A tyrosine on one helix of ArsR, an archaeal regulatory protein, marked the site studied here, with small hydrophobic residues, two arginines and a histidine nearby. The binder was a 112-residue nanobody. All structures and outcomes below were computed, and none was checked by experiment.

Target sequence: MENASLDKIVRILTDNYAIKILAATNKEEKSAIQLSQELEVPIAACYRRLHMLEKAGLIDAYEKITPKGKKMRYYMSKIKRAHIKIEDNTLIVELLFSNGNKKKYNGKIVAG

Starting nanobody: EVQLVESGGGLVQAGGSLRLSCVASGITLKDQALAWYRQPPGNERDWVATIYKDDTDYADSVKGRFTVSRDNAKNTLYLQMNSLEPEDTATYYCWDYFAGIWGQGTLVTVSS

A model of the two together, with the target as the first chain:
């Protein structure tokens, strides 16, 4: 169970687009369109990553009314800091959330 | 009430083809970001394909075999599935990224 969760979180944190999205939404909320334009990430790939991040609890989504009166979905990273470490054939991932909560994932690395 | 309803699933032999439909009511699909997901028996829901306007993205396992498309006049999302394999057996769901809603699913069974 922890290894399954570890594999998922490592896959997310090593996905190039997911990391860019988390970094870009760390201090400022952004829409998928803004992210696609600013990060030069295809918009379809952005939506898939945003959904993946939301399901994993790493990003928040909410609706806001734009200055033009339209509803728009915005995203804000919940991650303040992430560390990935390998110690004595153990893979460790430590997350610090913006609300101060911490999560730690670990598992033994098996060759092959 | 906003609803997504999938159809077109069924039993098909390996190498065959199916086209899935997802009809929306209560929302207009034209400007939505949409996706197909699938849930193999006993497994988590996996991403298959995403479409936003003319931009598409596919899971590696389905590239070249599956095509996502949309007919705005019919308010319908499609998934054309060719060269089906037994590992494609799953319940297929449509997803609207903006509305945050799932359809009820349609079962696809691919026999060897």
């Amino acid at each position: 169970m922890e290894n399954a969760s570890l594999d998922k979180i490592v896959r997310i944190l090593t996905d190039n687009y997911a990391i860019k999205i988390l970094a870009a939404t760390n201090k400022e909320e952004k829409s998928a369109i803004q992210l696609s334009q600013e990060l030069e990430v295809p918009i379809a790939a952005c939506y898939r990553r945003l959904h993946m991040l939301e399901k994993a609890g790493l990003i928040d989504a909410y609706e806001k009314i734009t200055p033009k009166g339209k509803k728009m979905r915005y995203y804000m990273s919940k991650i303040k800091r992430a560390h990935i470490k390998i110690e004595d054939n153990t893979l460790i991932v430590e997350l610090l959330f913006s609300n101060g909560n911490k999560k730690k994932y670990n598992g033994k690395i098996v060759a092959g | 009430e906003v609803q997504l309803v999938e159809s077109g699933g069924g039993l098909v032999q390996a190498g065959g083809s199916l086209r899935l439909s997802c009809v929306a009511s209560g929302i207009t699909l034209k400007d939505q970001a949409l996706a197909w997901y699938r849930q193999p028996p006993g497994n988590e829901r996996d991403w298959v394909a995403t479409i936003y306007k003319d931009d598409t993205d596919y899971a590696d396992s389905v590239k070249g075999r599956f095509t996502v498309s949309r007919d705005n006049a019919k308010n319908t999302l499609y998934l054309q599935m060719n060269s089906l394999e037994p590992e494609d057996t799953a319940t297929y769901y449509c997803w609207d990224y903006f509305a945050g809603i799932w359809g009820q699913g349609t079962l696809v069974t691919v026999s060897s």

Residues are numbered sequentially along each chain, without an antibody numbering scheme. Every swap was made in the nanobody, and each candidate was built from and compared with the reference, the best design up to that point. The starting nanobody was the first reference.

## Candidate 1: Y97->H and F98->L

Both swaps lay in CDR3, where Y97 rested against target Y47, R48 and H51, and F98 against target M72. The candidate was predicted to bind worse. It could not be placed reliably on the target, so its contacts were unknown. Two smaller side chains may have covered less surface, but their effects could not be separated.

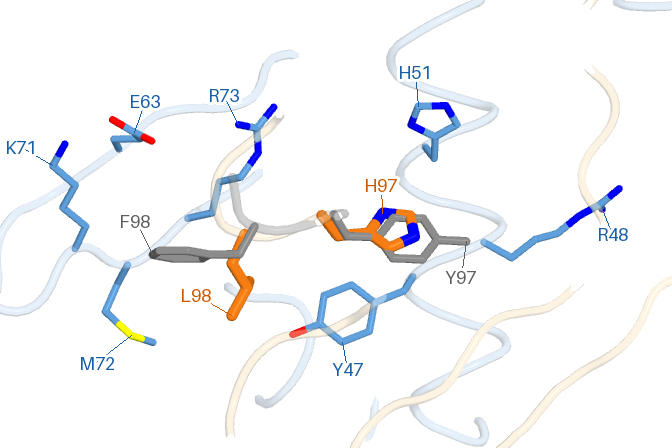
Y97->H and F98->L near target Y47, R48, H51 and M72, with old side chains in gray, new ones in orange and target residues in blue. Each close-up shows one of several predicted models, with close polar atoms joined by dashes; some don't hold up in repeat predictions, and the text doesn't count them.

## Candidate 2: D55->N and D57->Y

In CDR2, D55 hydrogen-bonded to the backbone of target I43 and A44 and leaned on I43, while D57 touched A44 and formed a salt bridge with target R49. The modelled interface deteriorated when both were replaced. No dependable binding mode emerged. Removing two negative charges near an arginine-bearing helix was a plausible cause.

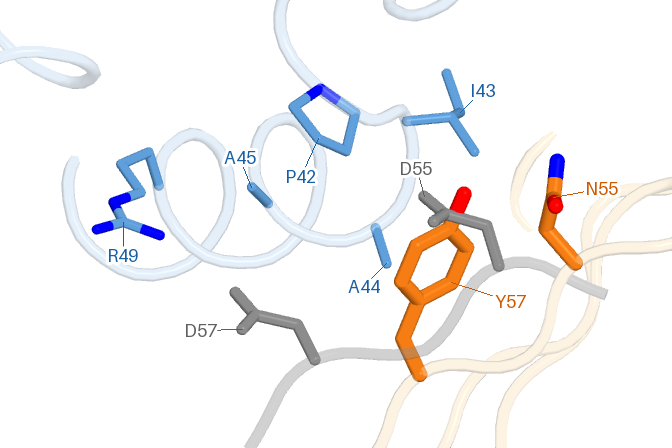
D55->N and D57->Y beside target I43, A44 and R49.

## Candidate 3: Y97->W

This swap enlarged the CDR3 ring that lay across target Y47, R48 and H51. It was predicted to be harmful, and the nanobody's position became uncertain. Tryptophan is aromatic too, but its wider double ring may not have fitted the space that tyrosine occupied.

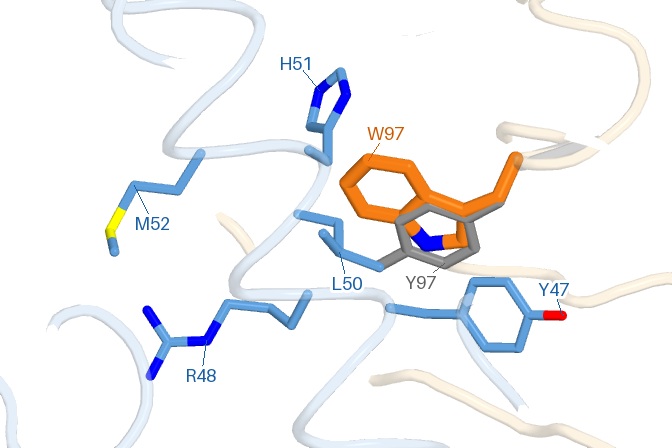
Y97->W, laid onto the reference pose, with target Y47, R48 and H51.

## Candidate 4: D57->N

An amide replaced the CDR2 carboxylate that touched target A44 and paired with R49. The change was predicted to diminish binding and left no trustworthy pose. Asparagine is nearly the same size as aspartate but cannot form a salt bridge, which suggested that the charge mattered here.

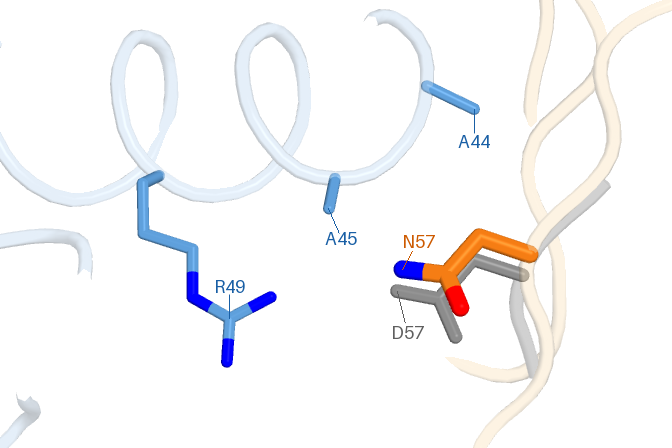
D57->N next to target A44, A45 and R49.

## Candidate 5: D55->S

Serine replaced the CDR2 aspartate that contacted target I43 and bonded to the backbone of I43 and A44. The modelled interface improved, and this candidate became the reference.

S55 kept both backbone hydrogen bonds but no longer pressed on I43, and framework Y37 lost its contact with target H51. Backbone groups at the start of a helix often bond to short polar side chains. Serine may have filled that role with less crowding and without the cost of burying a charge.

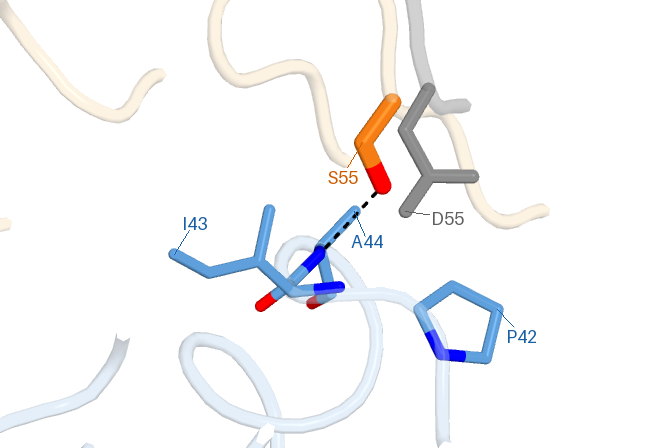
D55->S beside target P42, I43 and A44.

## Candidate 6: Y52->F and S55->D

Y52 in CDR2 lay against target I43 and Y47, and S55 bonded to the backbone of I43 and A44. Removing the tyrosine hydroxyl and restoring the aspartate was predicted to be harmful.

F52 kept both contacts, and D55 kept the hydrogen bonds while touching I43 again. Undoing the earlier serine swap could have accounted for the decline, so the value of the hydroxyl remained open.

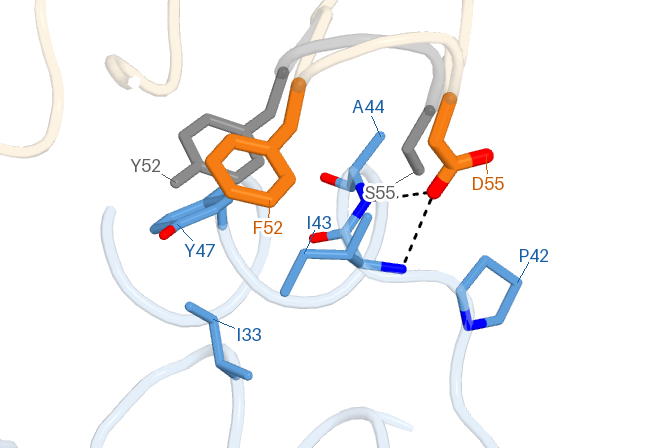
Y52->F and S55->D with target I43, A44 and Y47.

## Candidate 7: D57->E

In the reference, D57 of CDR2 touched target A44 and A45 and was salt-bridged to R49. Lengthening it by one carbon was predicted to be harmless but brought no gain, so the reference stood. E57 lost A44 while retaining A45 and the salt bridge, consistent with charge mattering more than exact length.

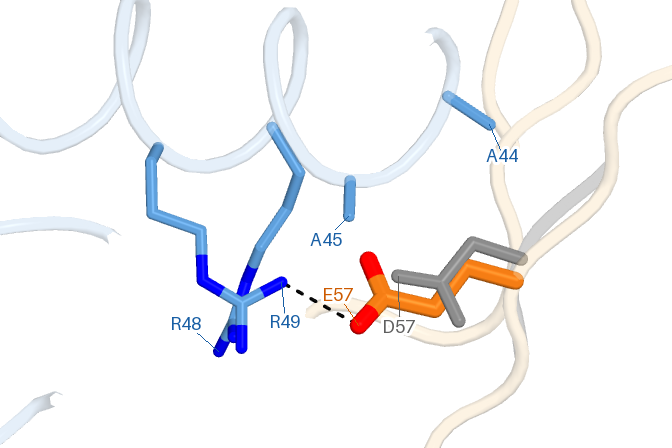
D57->E near target A44, A45, R48 and R49.

## Candidate 8: A33->G and Y97->F

A33 in CDR1 touched target Y47, which Y97 in CDR3 also contacted along with R48 and H51. The swaps removed a methyl group and a hydroxyl, and the candidate was predicted to bind far worse. Its placement was unreliable. Lost packing, a more flexible CDR1 or the missing hydroxyl could each have contributed.

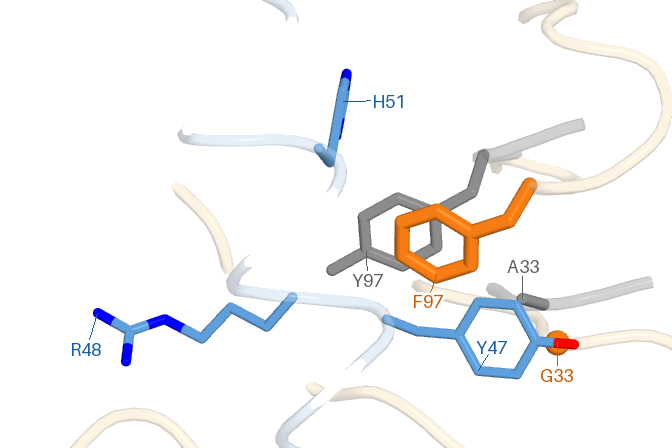
A33->G and Y97->F with target Y47, R48 and H51.

## Candidate 9: A33->L and T50->A

One swap enlarged A33, which touched target Y47, and the other shortened T50 in CDR2, which sat against target A44. Together they were predicted to diminish binding.

L33 still met Y47, but A50 only grazed A44. In CDR3, W95 lost target H51 and Y97 lost target Y47. The leucine may have displaced these rings, or the alanine may have left a gap that let the interface shift.

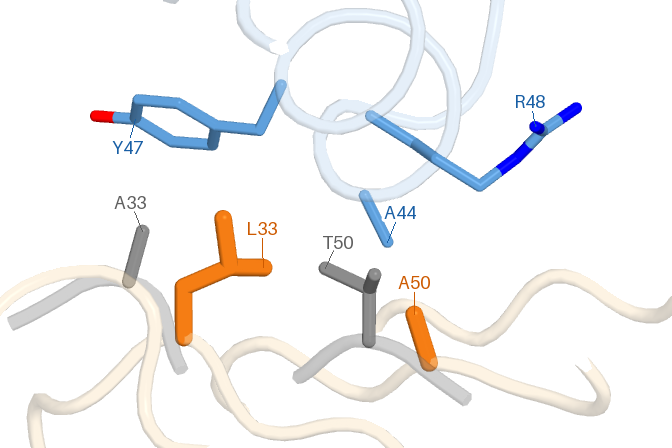
A33->L and T50->A beside target A44, Y47 and R48.

## Candidate 10: Y97->N

A short amide took the place of the CDR3 ring spanning target Y47, R48 and H51. The modelled interface deteriorated sharply, and no credible pose remained. Asparagine can form hydrogen bonds, but it probably lacked the broad, flat surface needed to meet three side chains at once.

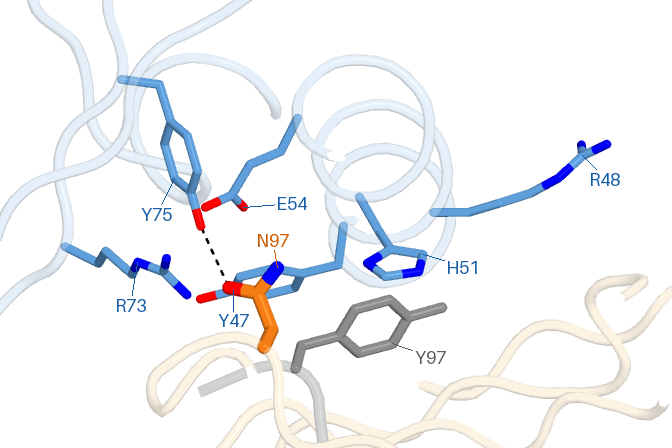
Y97->N with target Y47, R48 and H51.

## Candidate 11: Y97->D

The same tyrosine, in contact with target Y47, R48 and H51, was exchanged for an acid. This was predicted to be very harmful. The complex was too uncertain for contacts to be assigned. Any attraction to R48 apparently failed to make up for the ring, and no replacement tried here had matched tyrosine.

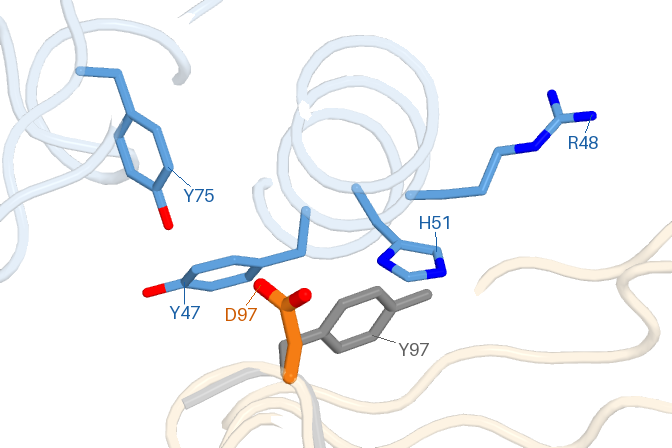
Y97->D, laid onto the reference pose, near target Y47, R48 and H51.

## Candidate 12: S55->L

Leucine replaced the CDR2 serine bonded to the backbone of target I43 and A44. The candidate was predicted to bind much worse and had no well-defined position on the target. A leucine side chain cannot form hydrogen bonds, and its branched bulk may have crowded the end of the helix.

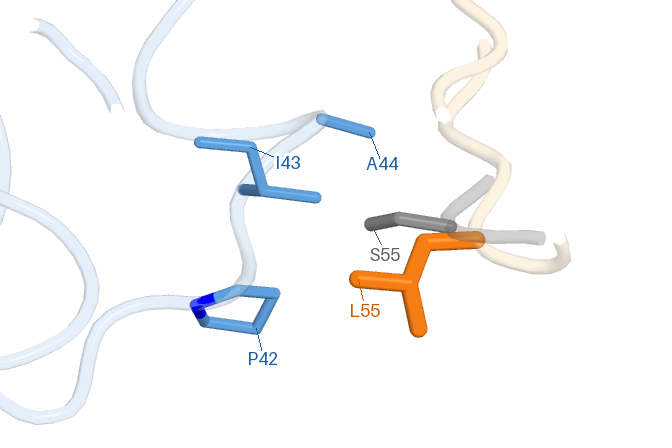
S55->L next to target P42, I43 and A44.

## Candidate 13: Y52->R

Y52 in CDR2, which covered target I43 and Y47, became arginine. The swap was predicted to diminish binding greatly, and the pose could not be trusted. A flexible, charged chain was probably a poor partner for this hydrophobic patch, particularly on a helix already carrying R48 and R49.

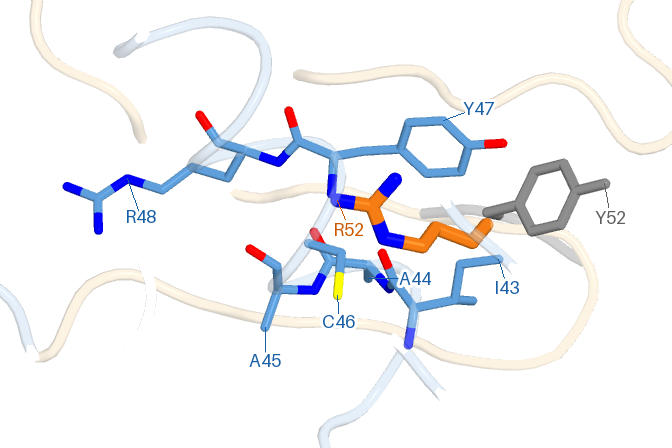
Y52->R, laid onto the reference pose, with target I43, Y47 and R48.

## Candidate 14: G100->R

G100 in CDR3 had no consistent contact with the target. Placing arginine there was predicted to boost binding, and the candidate became the reference, carrying S55 and R100.

R100 formed a salt bridge with target E54, and Y97 gained a backbone hydrogen bond to target R73. The new positive charge also lay close to that of R73, but the added bonds apparently outweighed any repulsion. Unlike the arginine tried at binder position 52, this one had an acidic partner and replaced no existing contact.

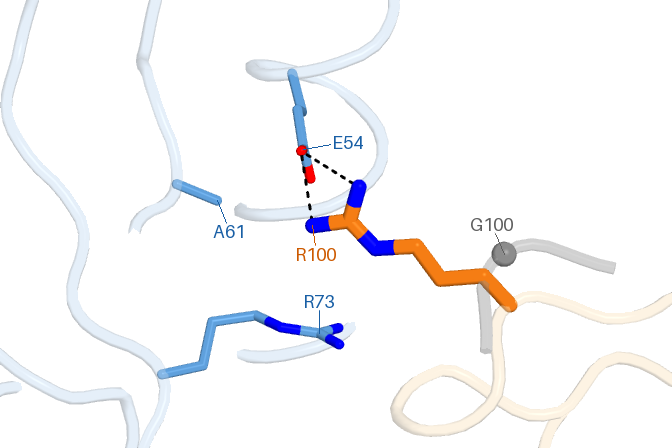
G100->R with target E54, A61 and R73.

## Candidate 15: T50->E and Y52->W

Both swaps added bulk to CDR2, where T50 touched target A44 and Y52 touched target I43 and Y47. The modelled interface deteriorated severely. Without a reliable pose, neither swap could be singled out. A charge against the alanine's methyl group and an oversized ring were both possible causes.

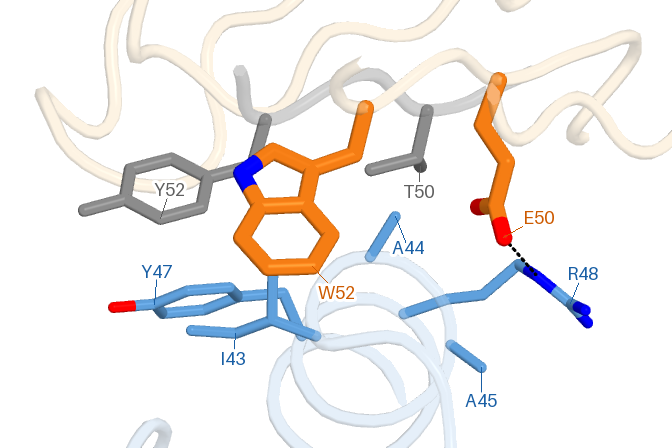
T50->E and Y52->W near target I43, A44 and Y47.

## Candidate 16: S55->M and F98->L

In the current reference, S55 of CDR2 bonded to the backbone of target A44. F98 of CDR3 lay on target Y47 and made a backbone hydrogen bond to target R73. The double swap was predicted to bind worse.

L98 preserved both interactions. M55 touched target I43 but lost the hydrogen bond, and binder D57 came away from A44 and A45. The visible losses thus centred on CDR2, although a cost from L98 could not be excluded.

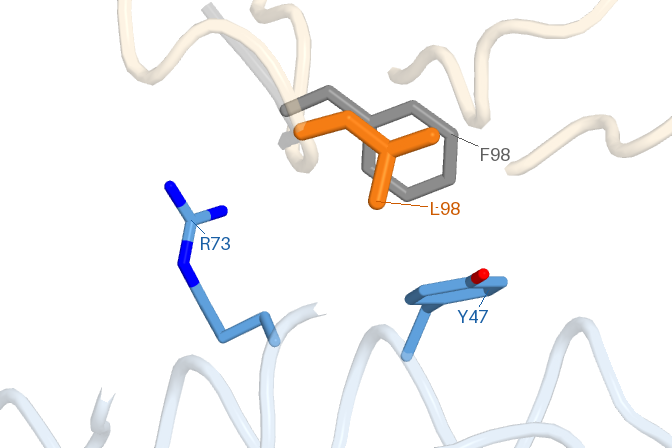
F98->L beside target Y47 and R73.

## Candidate 17: D57->E and F98->Q

D57 in CDR2 touched target A44 and A45 and paired with R49, while F98 in CDR3 rested on target Y47 and had a backbone hydrogen bond to R73. Changing both was predicted to be helpful, and they joined S55 and R100 in the new reference.

E57 gave up A44, kept A45 and formed salt bridges with both R48 and R49. Q98 retained the phenylalanine's contacts and added a hydrogen bond to Y47. D57->E alone had made no difference in an earlier reference, but it now reached a second arginine, so either swap or both may have supplied the gain.

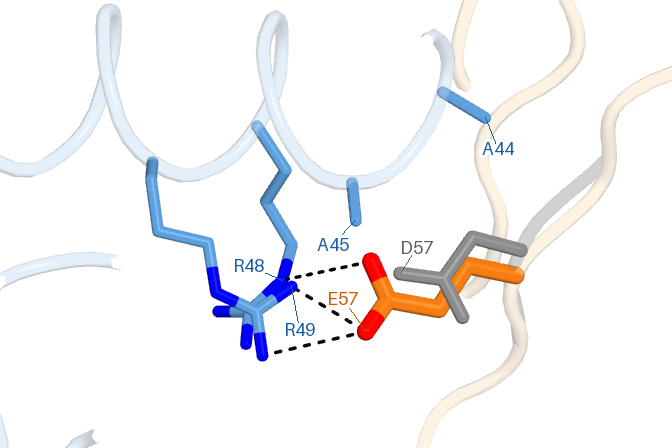
D57->E with target A44, A45, R48 and R49.

## Candidate 18: S55->L

Leucine was tried at this CDR2 position in the updated reference, where S55 bonded to the backbone of target A44. The candidate was predicted to bind far worse.

L55 made no lasting contact with the target. Binder Y52 moved from target Y47 to A44, Y97 lost its backbone bond to target R73, and Q98 lost its hydrogen bond to Y47. The serine therefore seemed to help position both CDR2 and CDR3.

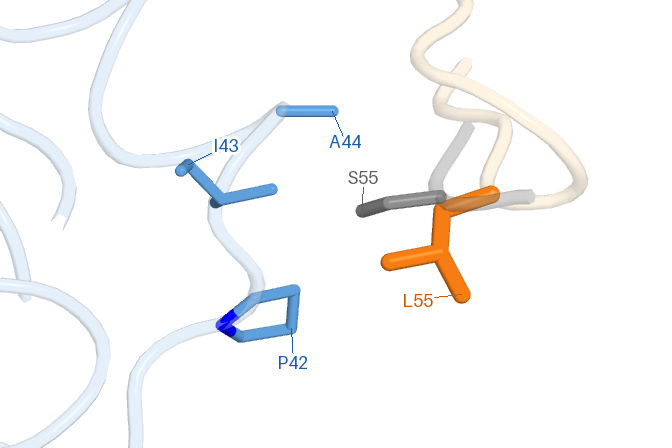
S55->L near target P42, I43 and A44.

## The resulting design

Candidate 17 was the best overall, carrying D55->S, D57->E, F98->Q and G100->R. It was predicted to bind far better than the starting nanobody, and its interface was modelled with confidence.

Final nanobody: EVQLVESGGGLVQAGGSLRLSCVASGITLKDQALAWYRQPPGNERDWVATIYKDSTEYADSVKGRFTVSRDNAKNTLYLQMNSLEPEDTATYYCWDYQARIWGQGTLVTVSS

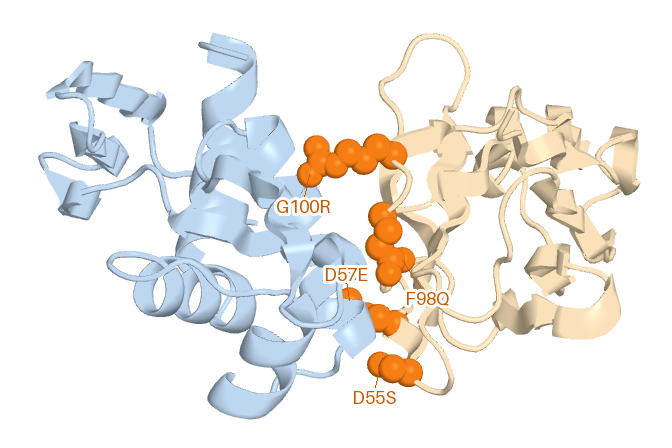
The final complex, with the target in pale blue, the nanobody in pale orange and side chains that differ from the start as orange spheres.

## What the target favored

The predictions favored close packing around target Y47, supplied by binder A33, Y52, Y97 and Q98. Tyrosine was preferred at binder position 97, where it also met target R48 and H51, and a ring of about tyrosine's size appeared to suit position 52. Glutamine at position 98 offered both packing and a hydrogen bond, although its contribution was never isolated.

Around this core, the models favored a small hydrogen-bonding residue at binder position 55 for the backbone of target A44, an acid at position 57 for target R48 and R49, and arginine at position 100 for target E54. Binder W95 against target H51, framework W47 against target R48 and the salt bridge from framework E44 to target K8 were also present in the final model, but were never varied.

The predictions argued against bulky hydrophobic residues at binder position 55, loss of the charge at 57, arginine at 52, and either short polar residues or tryptophan at 97. They also leaned toward keeping binder A33 and T50, with less certainty because both were changed only alongside other swaps.